Biochemist: A glutamate on a target helix sits in the middle of this site. The target is an acylphosphatase from a Gammaproteobacteria bacterium, and the binder is a nanobody.

Target: MFHWRYIYSLGNNTYTLSLFIKKHIKVFGKVQGVGYRFWLQTFAIKYGVSGWVKNTTTGEVEALLVGEEEVITNLIEQCYMGPSESNVKYILVDNFKGNCEIKSFEILSTD

Starting nanobody: QVQLQESGGGLVQAGGSLRLSCAVSGSIFSISSMGWYRQAPGKQREFVASIRSSGSTRYRDSVKGRFTISRDNAKNTVYLQMNSLKPEDTAVYYCNAFVYQSSEPLLLRPYWGQGTQVTVSS

Predicted complex (target, then binder):
Amino acid sequence: MFHWRYIYSLGNNTYTLSLFIKKHIKVFGKVQGVGYRFWLQTFAIKYGVSGWVKNTTTGEVEALLVGEEEVITNLIEQCYMGPSESNVKYILVDNFKGNCEIKSFEILSTD
Amino acid sequence: QVQLQESGGGLVQAGGSLRLSCAVSGSIFSISSMGWYRQAPGKQREFVASIRSSGSTRYRDSVKGRFTISRDNAKNTVYLQMNSLKPEDTAVYYCNAFVYQSSEPLLLRPYWGQGTQVTVSS
């Protein structure tokens, strides 16, 4: 535990890079107007995931998820369950290459 | 195409044990995780346990310490050992696999088994 925490706090090798990832996702289906963004924000905060979520004008939910790799992967899989009123068809997943300075998880305005 | 077949369900008295198995067949792509969900009558399907290709496991809080998920890569099989069963564990249990397809962009897609009934009598 001490060694693990020391390595993370220094943030200076591939070790640190393999622990934190950034994923851009787009969620298709009955996902707008069903509380999806609030649902995702709630779970992201609970799991220590930073980033953002928003609706798109074409009917999707779009999100940036930043955090520990296994946490992010588990959260993306949970997105298929979603809130009870949702019906997720499929999810596109990409690596995000830009910078994200957000320390919280925010709901953004529609595109 | 991925197909999942569950087995090992049945009727058991409270405090008893069951072991569920799920055999995976078909054209297997990159598997992200395999796991178990359950659905009781009149309720929504809920997460029970999952195991990642890395071997890392995750459990619903209400089953921690009682259920154990494992996999046998040689047999393409995942197992759910269920101990100290309670009437509230009664449900249809579904095996699940999350798969990333190789096309760009990557599509995450779940595959589901047909379900196996677990009934825990008081």

Structural biologist: That is Glu77, numbering sequentially along each chain. The nanobody's CDR1 and CDR2 face its helix, while CDR3 also follows a neighbouring strand. All structures and binding effects here are computed, not measured. The starting design is our first reference.

Biochemist: Is p.Ser33Pro, in CDR1, a gain-of-binding mutation?

Structural biologist: No, predicted binding falls sharply. Ser33 hydrogen-bonds to target Glu77, which proline cannot do, and the mutant finds no reliable pose.

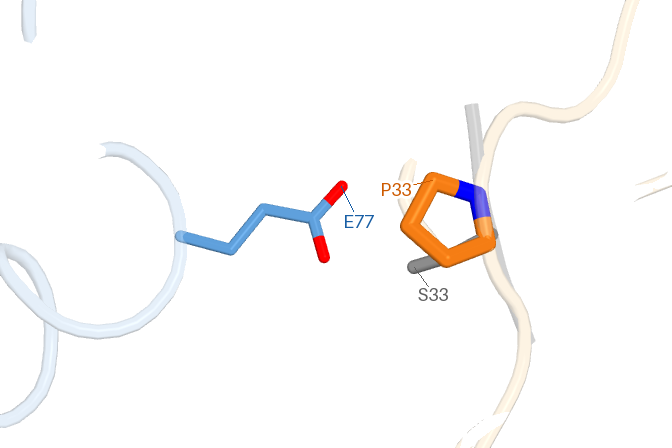
p.Ser33Pro laid onto the earlier pose near target Glu77, with the old side chain gray, the new orange and target residues blue. Only one of the repeated predictions is pictured each time, with dashes for its possible hydrogen bonds; the description keeps to bonds found in a majority of the models.

Biochemist: Would p.Phe98Ser, in CDR3, mature affinity?

Structural biologist: No, predicted affinity erodes badly. Phe98 rests against target Glu77 and Tyr80. Serine is probably too small to cover that surface, and the placement becomes uncertain.

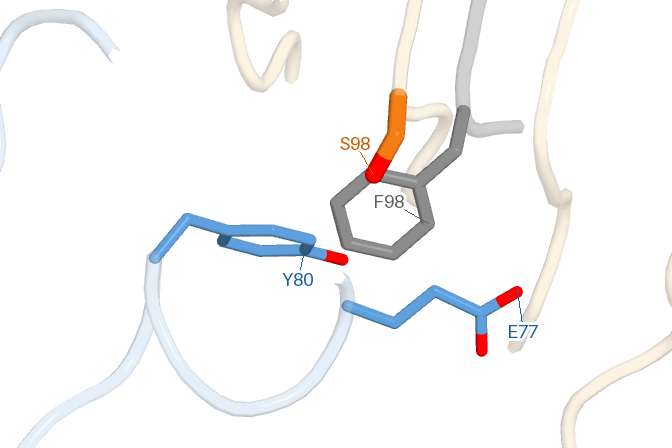
p.Phe98Ser beside target Glu77 and Tyr80.

Biochemist: Should p.Phe98Trp be avoided?

Structural biologist: Yes, modelled binding drops. Tryptophan keeps target Tyr80, but both it and binder Leu108 lose their packing against Glu77. Despite new contacts elsewhere, the larger ring seems to fit less well.

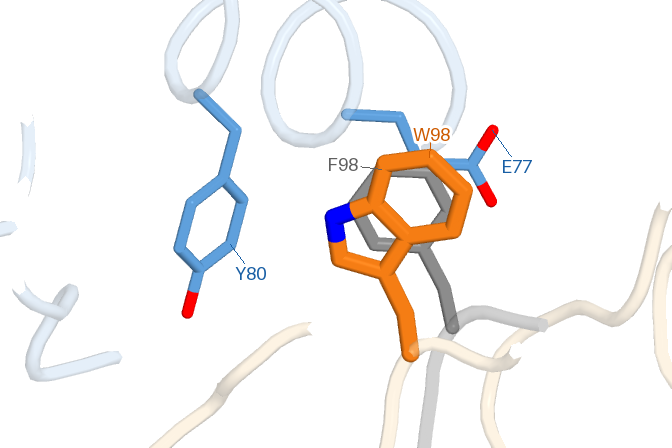
p.Phe98Trp beside target Glu77 and Tyr80.

Biochemist: Is p.Ser32His predicted to be the better binder?

Structural biologist: No, far worse. Ser32 in CDR1 also hydrogen-bonds to target Glu77. Histidine may be too bulky there, though no dependable pose shows it.

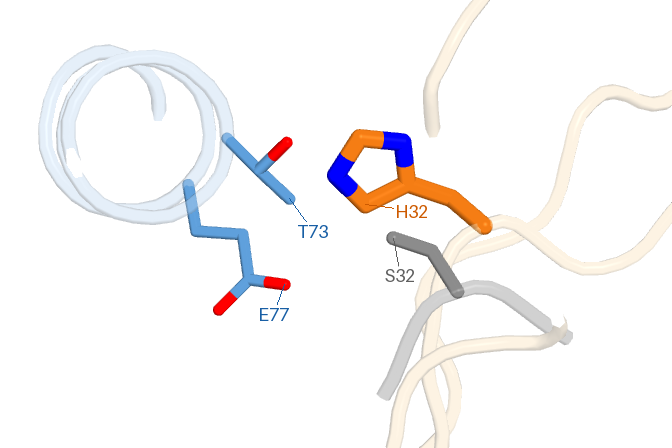
p.Ser32His near target Thr73 and Glu77.

Biochemist: Would p.Ser33Arg/p.Arg52Val/p.Leu108Trp bind any differently?

Structural biologist: Yes, much more weakly in the prediction, without a settled pose. Besides Ser33's hydroxyl, it removes Arg52, the CDR2 residue that salt-bridges target Glu77 and hydrogen-bonds Asn74. It also enlarges Leu108, which nestles against target Ile76, Glu77 and Tyr80. Any of these could be responsible.

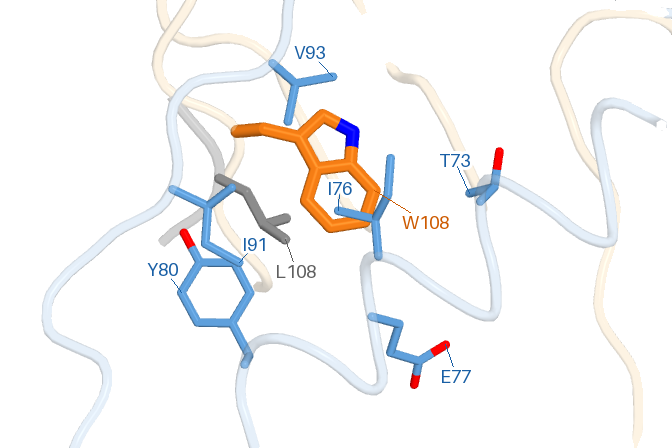
p.Leu108Trp among target Thr73, Ile76, Glu77, Tyr80, Ile91 and Val93.

Biochemist: Could p.Ser33Asp tighten the hold?

Structural biologist: No, the computed hold is looser. A hydrogen bond gives way to a negative charge beside target Glu77, and binder Ser32 loses its bond too. Repulsion is the likely cause.

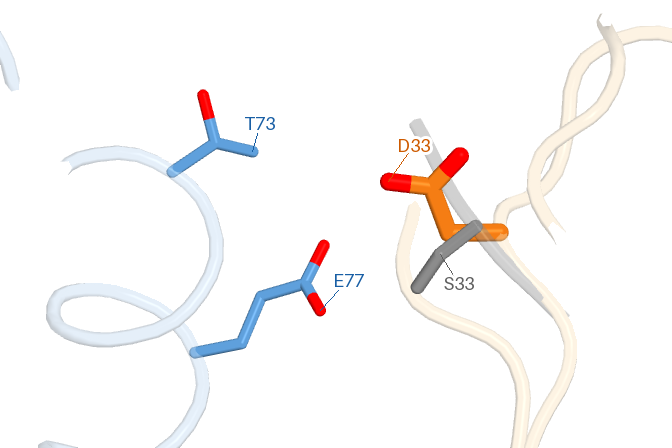
p.Ser33Asp near target Thr73 and Glu77.

Biochemist: Does p.Ser32Tyr/p.Arg58Lys/p.Arg109Tyr gain binding?

Structural biologist: No, the predicted loss is large, and the pose is unresolved. In the reference, Arg58 leans on target Asn74 and Arg109 only grazes Tyr80. Crowding at binder position 32 would echo the histidine result, but is not isolated here.

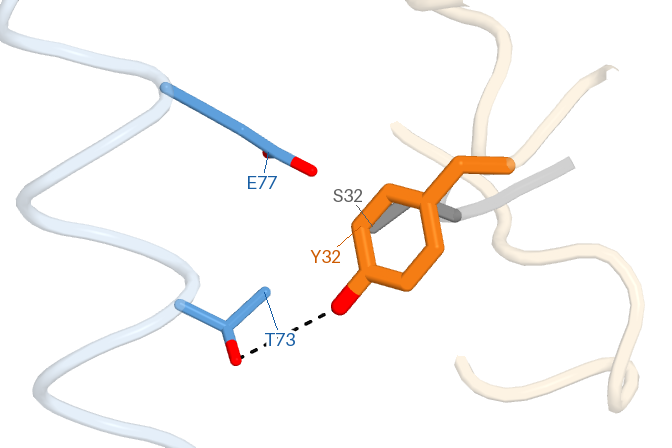
p.Ser32Tyr near target Thr73 and Glu77.

Biochemist: Is p.Arg52Lys/p.Ser56Arg/p.Leu108Pro affinity-maturing?

Structural biologist: No, computed affinity falls steeply, with no trustworthy pose. Lysine offers fewer hydrogen bonds than Arg52, and Ser56's hydroxyl, bonded to target Glu70, is replaced. Leu108 pairs backbone to backbone with target Ile91, which proline, lacking an amide hydrogen, could disrupt. Their effects cannot be separated.

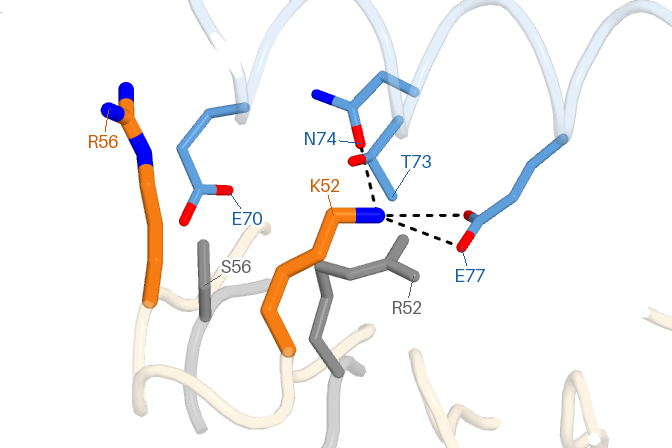
p.Arg52Lys and p.Ser56Arg near target Glu70, Thr73, Asn74 and Glu77.

Biochemist: Should we steer clear of p.Arg52Ser/p.Pro105Val/p.Leu108Met?

Structural biologist: Yes, predicted binding plunges, and no convincing complex forms. Serine lacks Arg52's charge and reach, while the other mutations alter Pro105, which lies against target Leu92, and Leu108 again. No single cause stands out.

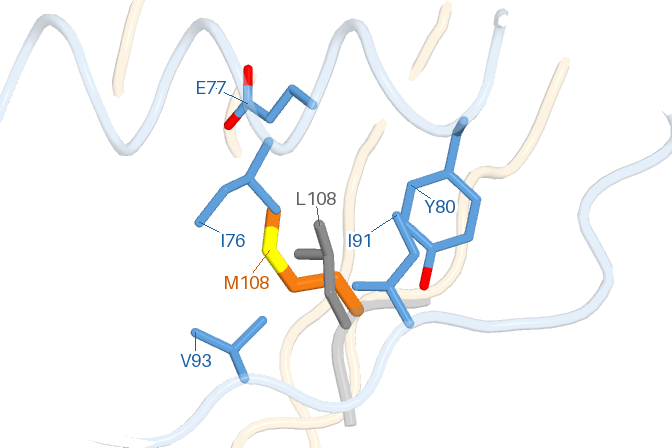
p.Leu108Met among target Ile76, Glu77, Tyr80, Ile91 and Val93.

Biochemist: Does p.Ser56Thr, in CDR2, come out ahead?

Structural biologist: No, it is predicted to be comparable. The hydrogen bond to target Glu70 becomes a packing contact, so that bond seems dispensable. The reference stays.

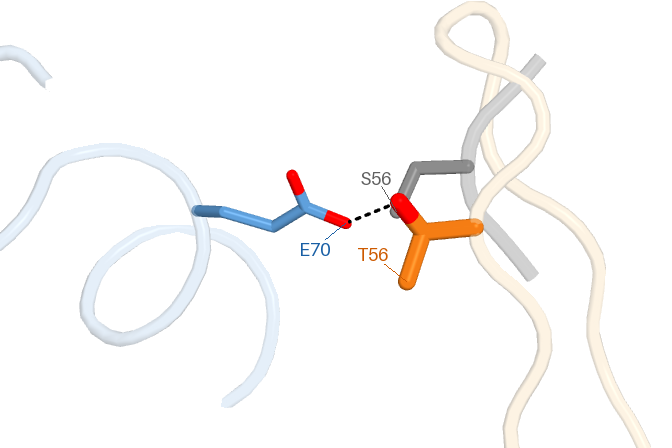
p.Ser56Thr beside target Glu70.

Biochemist: Would p.Arg58Thr/p.Leu108Trp change binding?

Structural biologist: Yes, modelled binding is far weaker and the pose uncertain. Tryptophan may overfill Leu108's niche between the target's helix and strand, but losing Arg58 from target Asn74 could also matter.

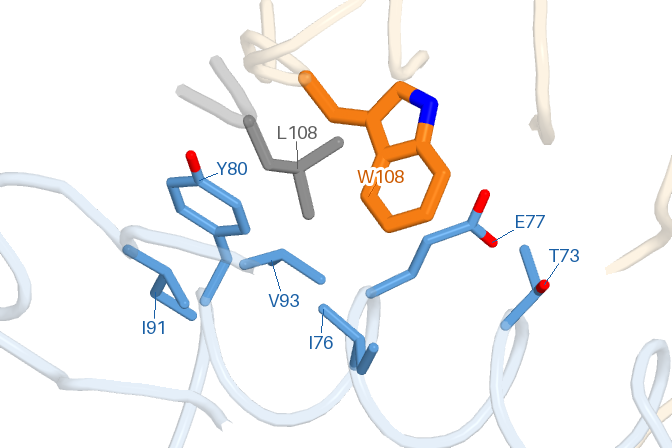
p.Leu108Trp surrounded by target Thr73, Ile76, Glu77, Tyr80, Ile91 and Val93.

Biochemist: Could p.Ser33Thr give a firmer grip?

Structural biologist: Yes, the predicted grip is tighter, and this becomes the reference. Threonine keeps the hydrogen bond to target Glu77 and adds packing, plausibly through its methyl group. Binder Tyr100 now also bonds to and packs against Glu77, while Ser32 and Leu108 let go of it.

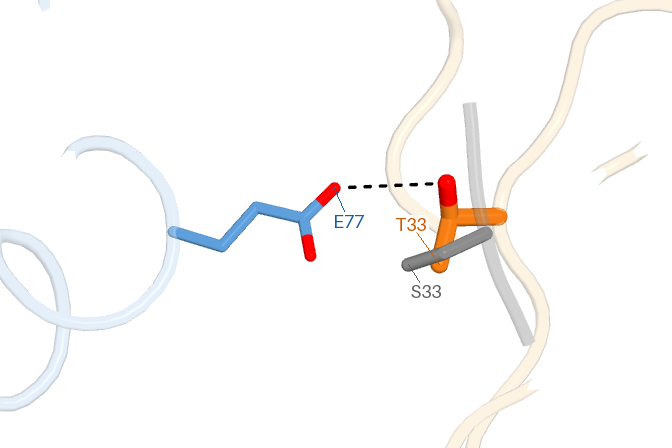
p.Ser33Thr beside target Glu77.

Biochemist: Is p.Phe98Pro/p.Glu104Phe/p.Leu107Phe a gain in binding?

Structural biologist: No, it is a large predicted loss, lacking a credible pose. Removing Glu104's charge near target Asp94 might seem helpful, but Phe98's ring goes too, and Leu107, against target Tyr90 and Leu92, grows bulkier. The earlier mutants make the missing ring a suspect.

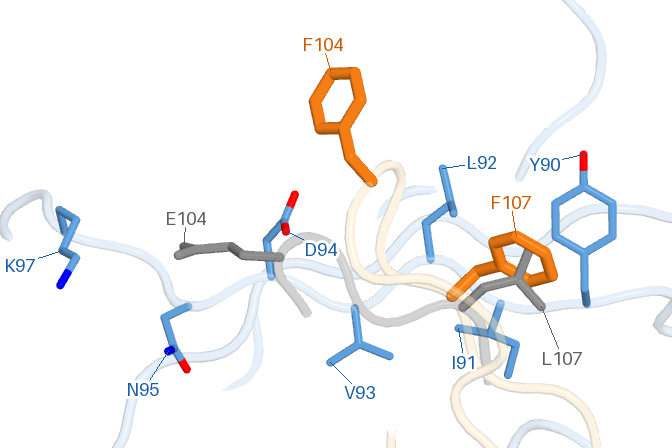
p.Leu107Phe and p.Glu104Phe along target Tyr90 to Asn95 and Lys97.

Biochemist: Would p.Thr33Ser/p.Ser56Arg/p.Pro110Leu mature affinity?

Structural biologist: Yes, predicted affinity rises, making this the reference. Arg56 salt-bridges target Glu70, and Leu110 packs against Tyr80 as proline did. Serine returns at binder position 33, and both CDR1 serines bond to Glu77, though framework contacts with target Met81 and Ser84 disappear. The new charge pair may help, but the credit is shared. Arg56 also appeared in a poor triple mutant, so context matters.

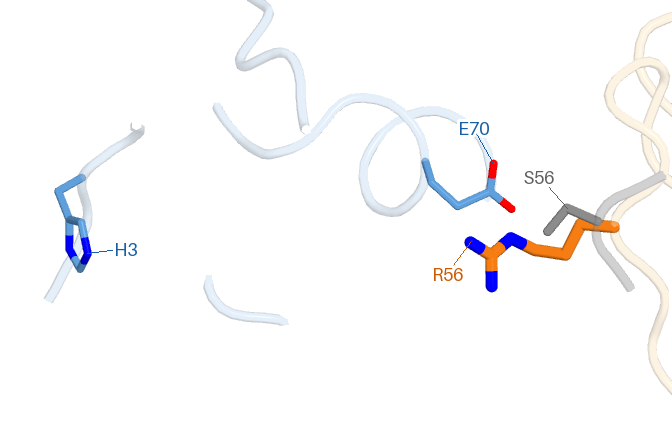
p.Ser56Arg with target His3 and Glu70.

Biochemist: Is p.Ser33Pro/p.Arg58Lys/p.Arg109Glu one to avoid?

Structural biologist: Yes, computed binding drops greatly. Pro33 touches target Glu77, but both CDR1 hydrogen bonds to it vanish, as does binder Arg52's salt bridge to Glu70. Lys58 makes no lasting contact, and Glu109 still meets target Tyr90. Proline is suspect, given its earlier result alone.

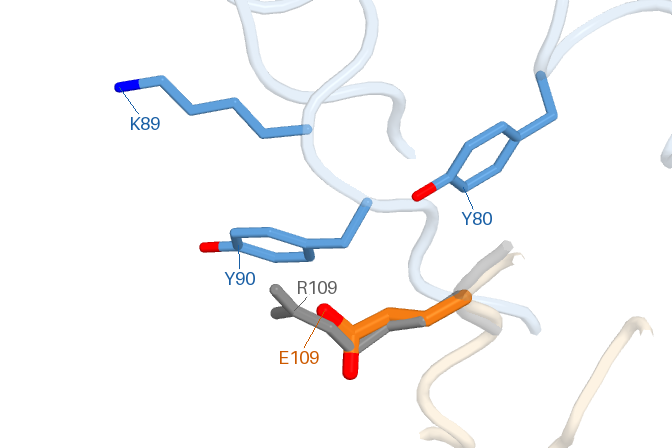
p.Arg109Glu near target Tyr80, Lys89 and Tyr90.

Biochemist: Is p.Ser103Gly/p.Leu107Ile predicted to bind better?

Structural biologist: Yes, and it becomes the reference. Ile107 meets target Tyr90 and Leu92 as leucine did, and neither residue at binder position 103 has a stable target contact. Binder Ser33 adds a backbone hydrogen bond to Glu77 and Pro105 reaches Asp94, while Arg52 loses its Glu77 salt bridge. CDR3 may settle differently, but the contacts give no clear explanation.

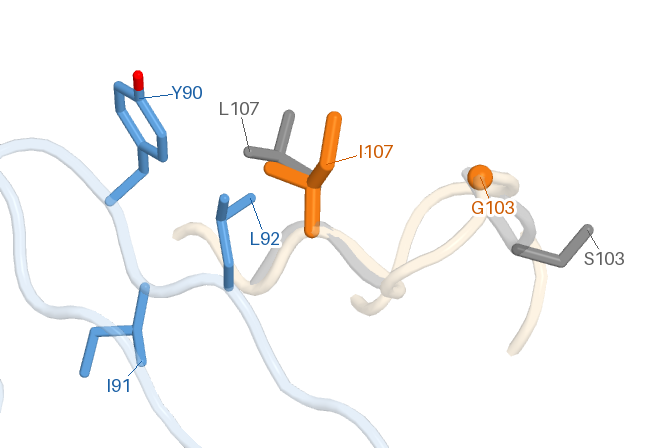
p.Leu107Ile and p.Ser103Gly near target Tyr90, Ile91 and Leu92.

Biochemist: Would p.Phe98Met bind any differently?

Structural biologist: Yes, more weakly in the prediction. Methionine still reaches target Glu77 and Tyr80, but binder Ser33 loses its backbone bond and Arg52 its packing against Glu70 and Asn74. A rigid ring may position the neighbours better than a flexible chain.

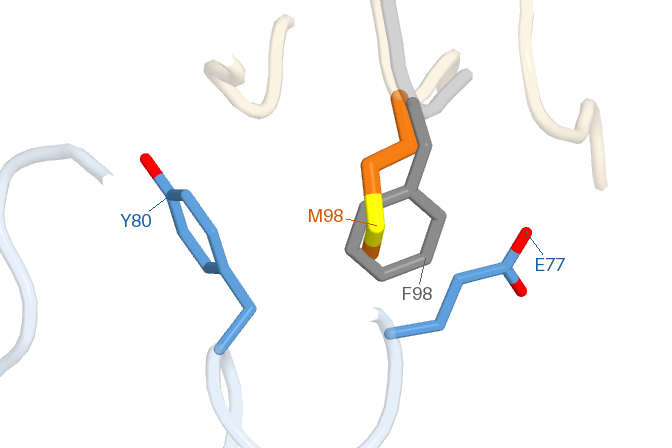
p.Phe98Met beside target Glu77 and Tyr80.

Biochemist: Which design is best overall?

Structural biologist: The one carrying p.Ser56Arg/p.Ser103Gly/p.Leu107Ile/p.Pro110Leu. It is predicted to bind far better than the start, with a confidently modelled interface.

Final nanobody: QVQLQESGGGLVQAGGSLRLSCAVSGSIFSISSMGWYRQAPGKQREFVASIRSSGRTRYRDSVKGRFTISRDNAKNTVYLQMNSLKPEDTAVYYCNAFVYQSGEPLILRLYWGQGTQVTVSS

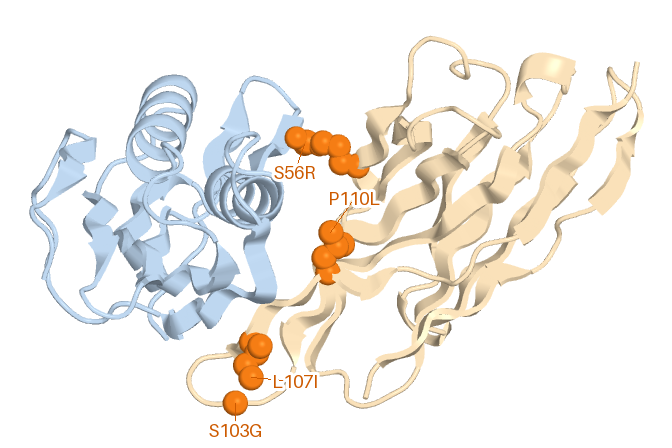
The final complex, with the target pale blue, the binder pale orange and side chains that differ from the start as orange spheres.

Biochemist: What does this target want from a binder?

Structural biologist: The predictions favor small hydroxyl side chains facing target Glu77: serine at binder position 32, and serine or threonine at 33. They favor Phe98 against Glu77 and Tyr80, and arginines at 52 and 56 beside Glu70.

Along the target's strand, the best design pairs the backbones of binder Leu106 and Leu108 with Val93 and Ile91. Its Ile107 covers target Tyr90 and Leu92, and its Leu110 covers Tyr80.

The predictions argue against bulk at binder position 32, proline or negative charge at 33, and serine, tryptophan or methionine at 98. Replacing Arg52 or Leu108 also looks risky, although those mutations only appear in combination with others.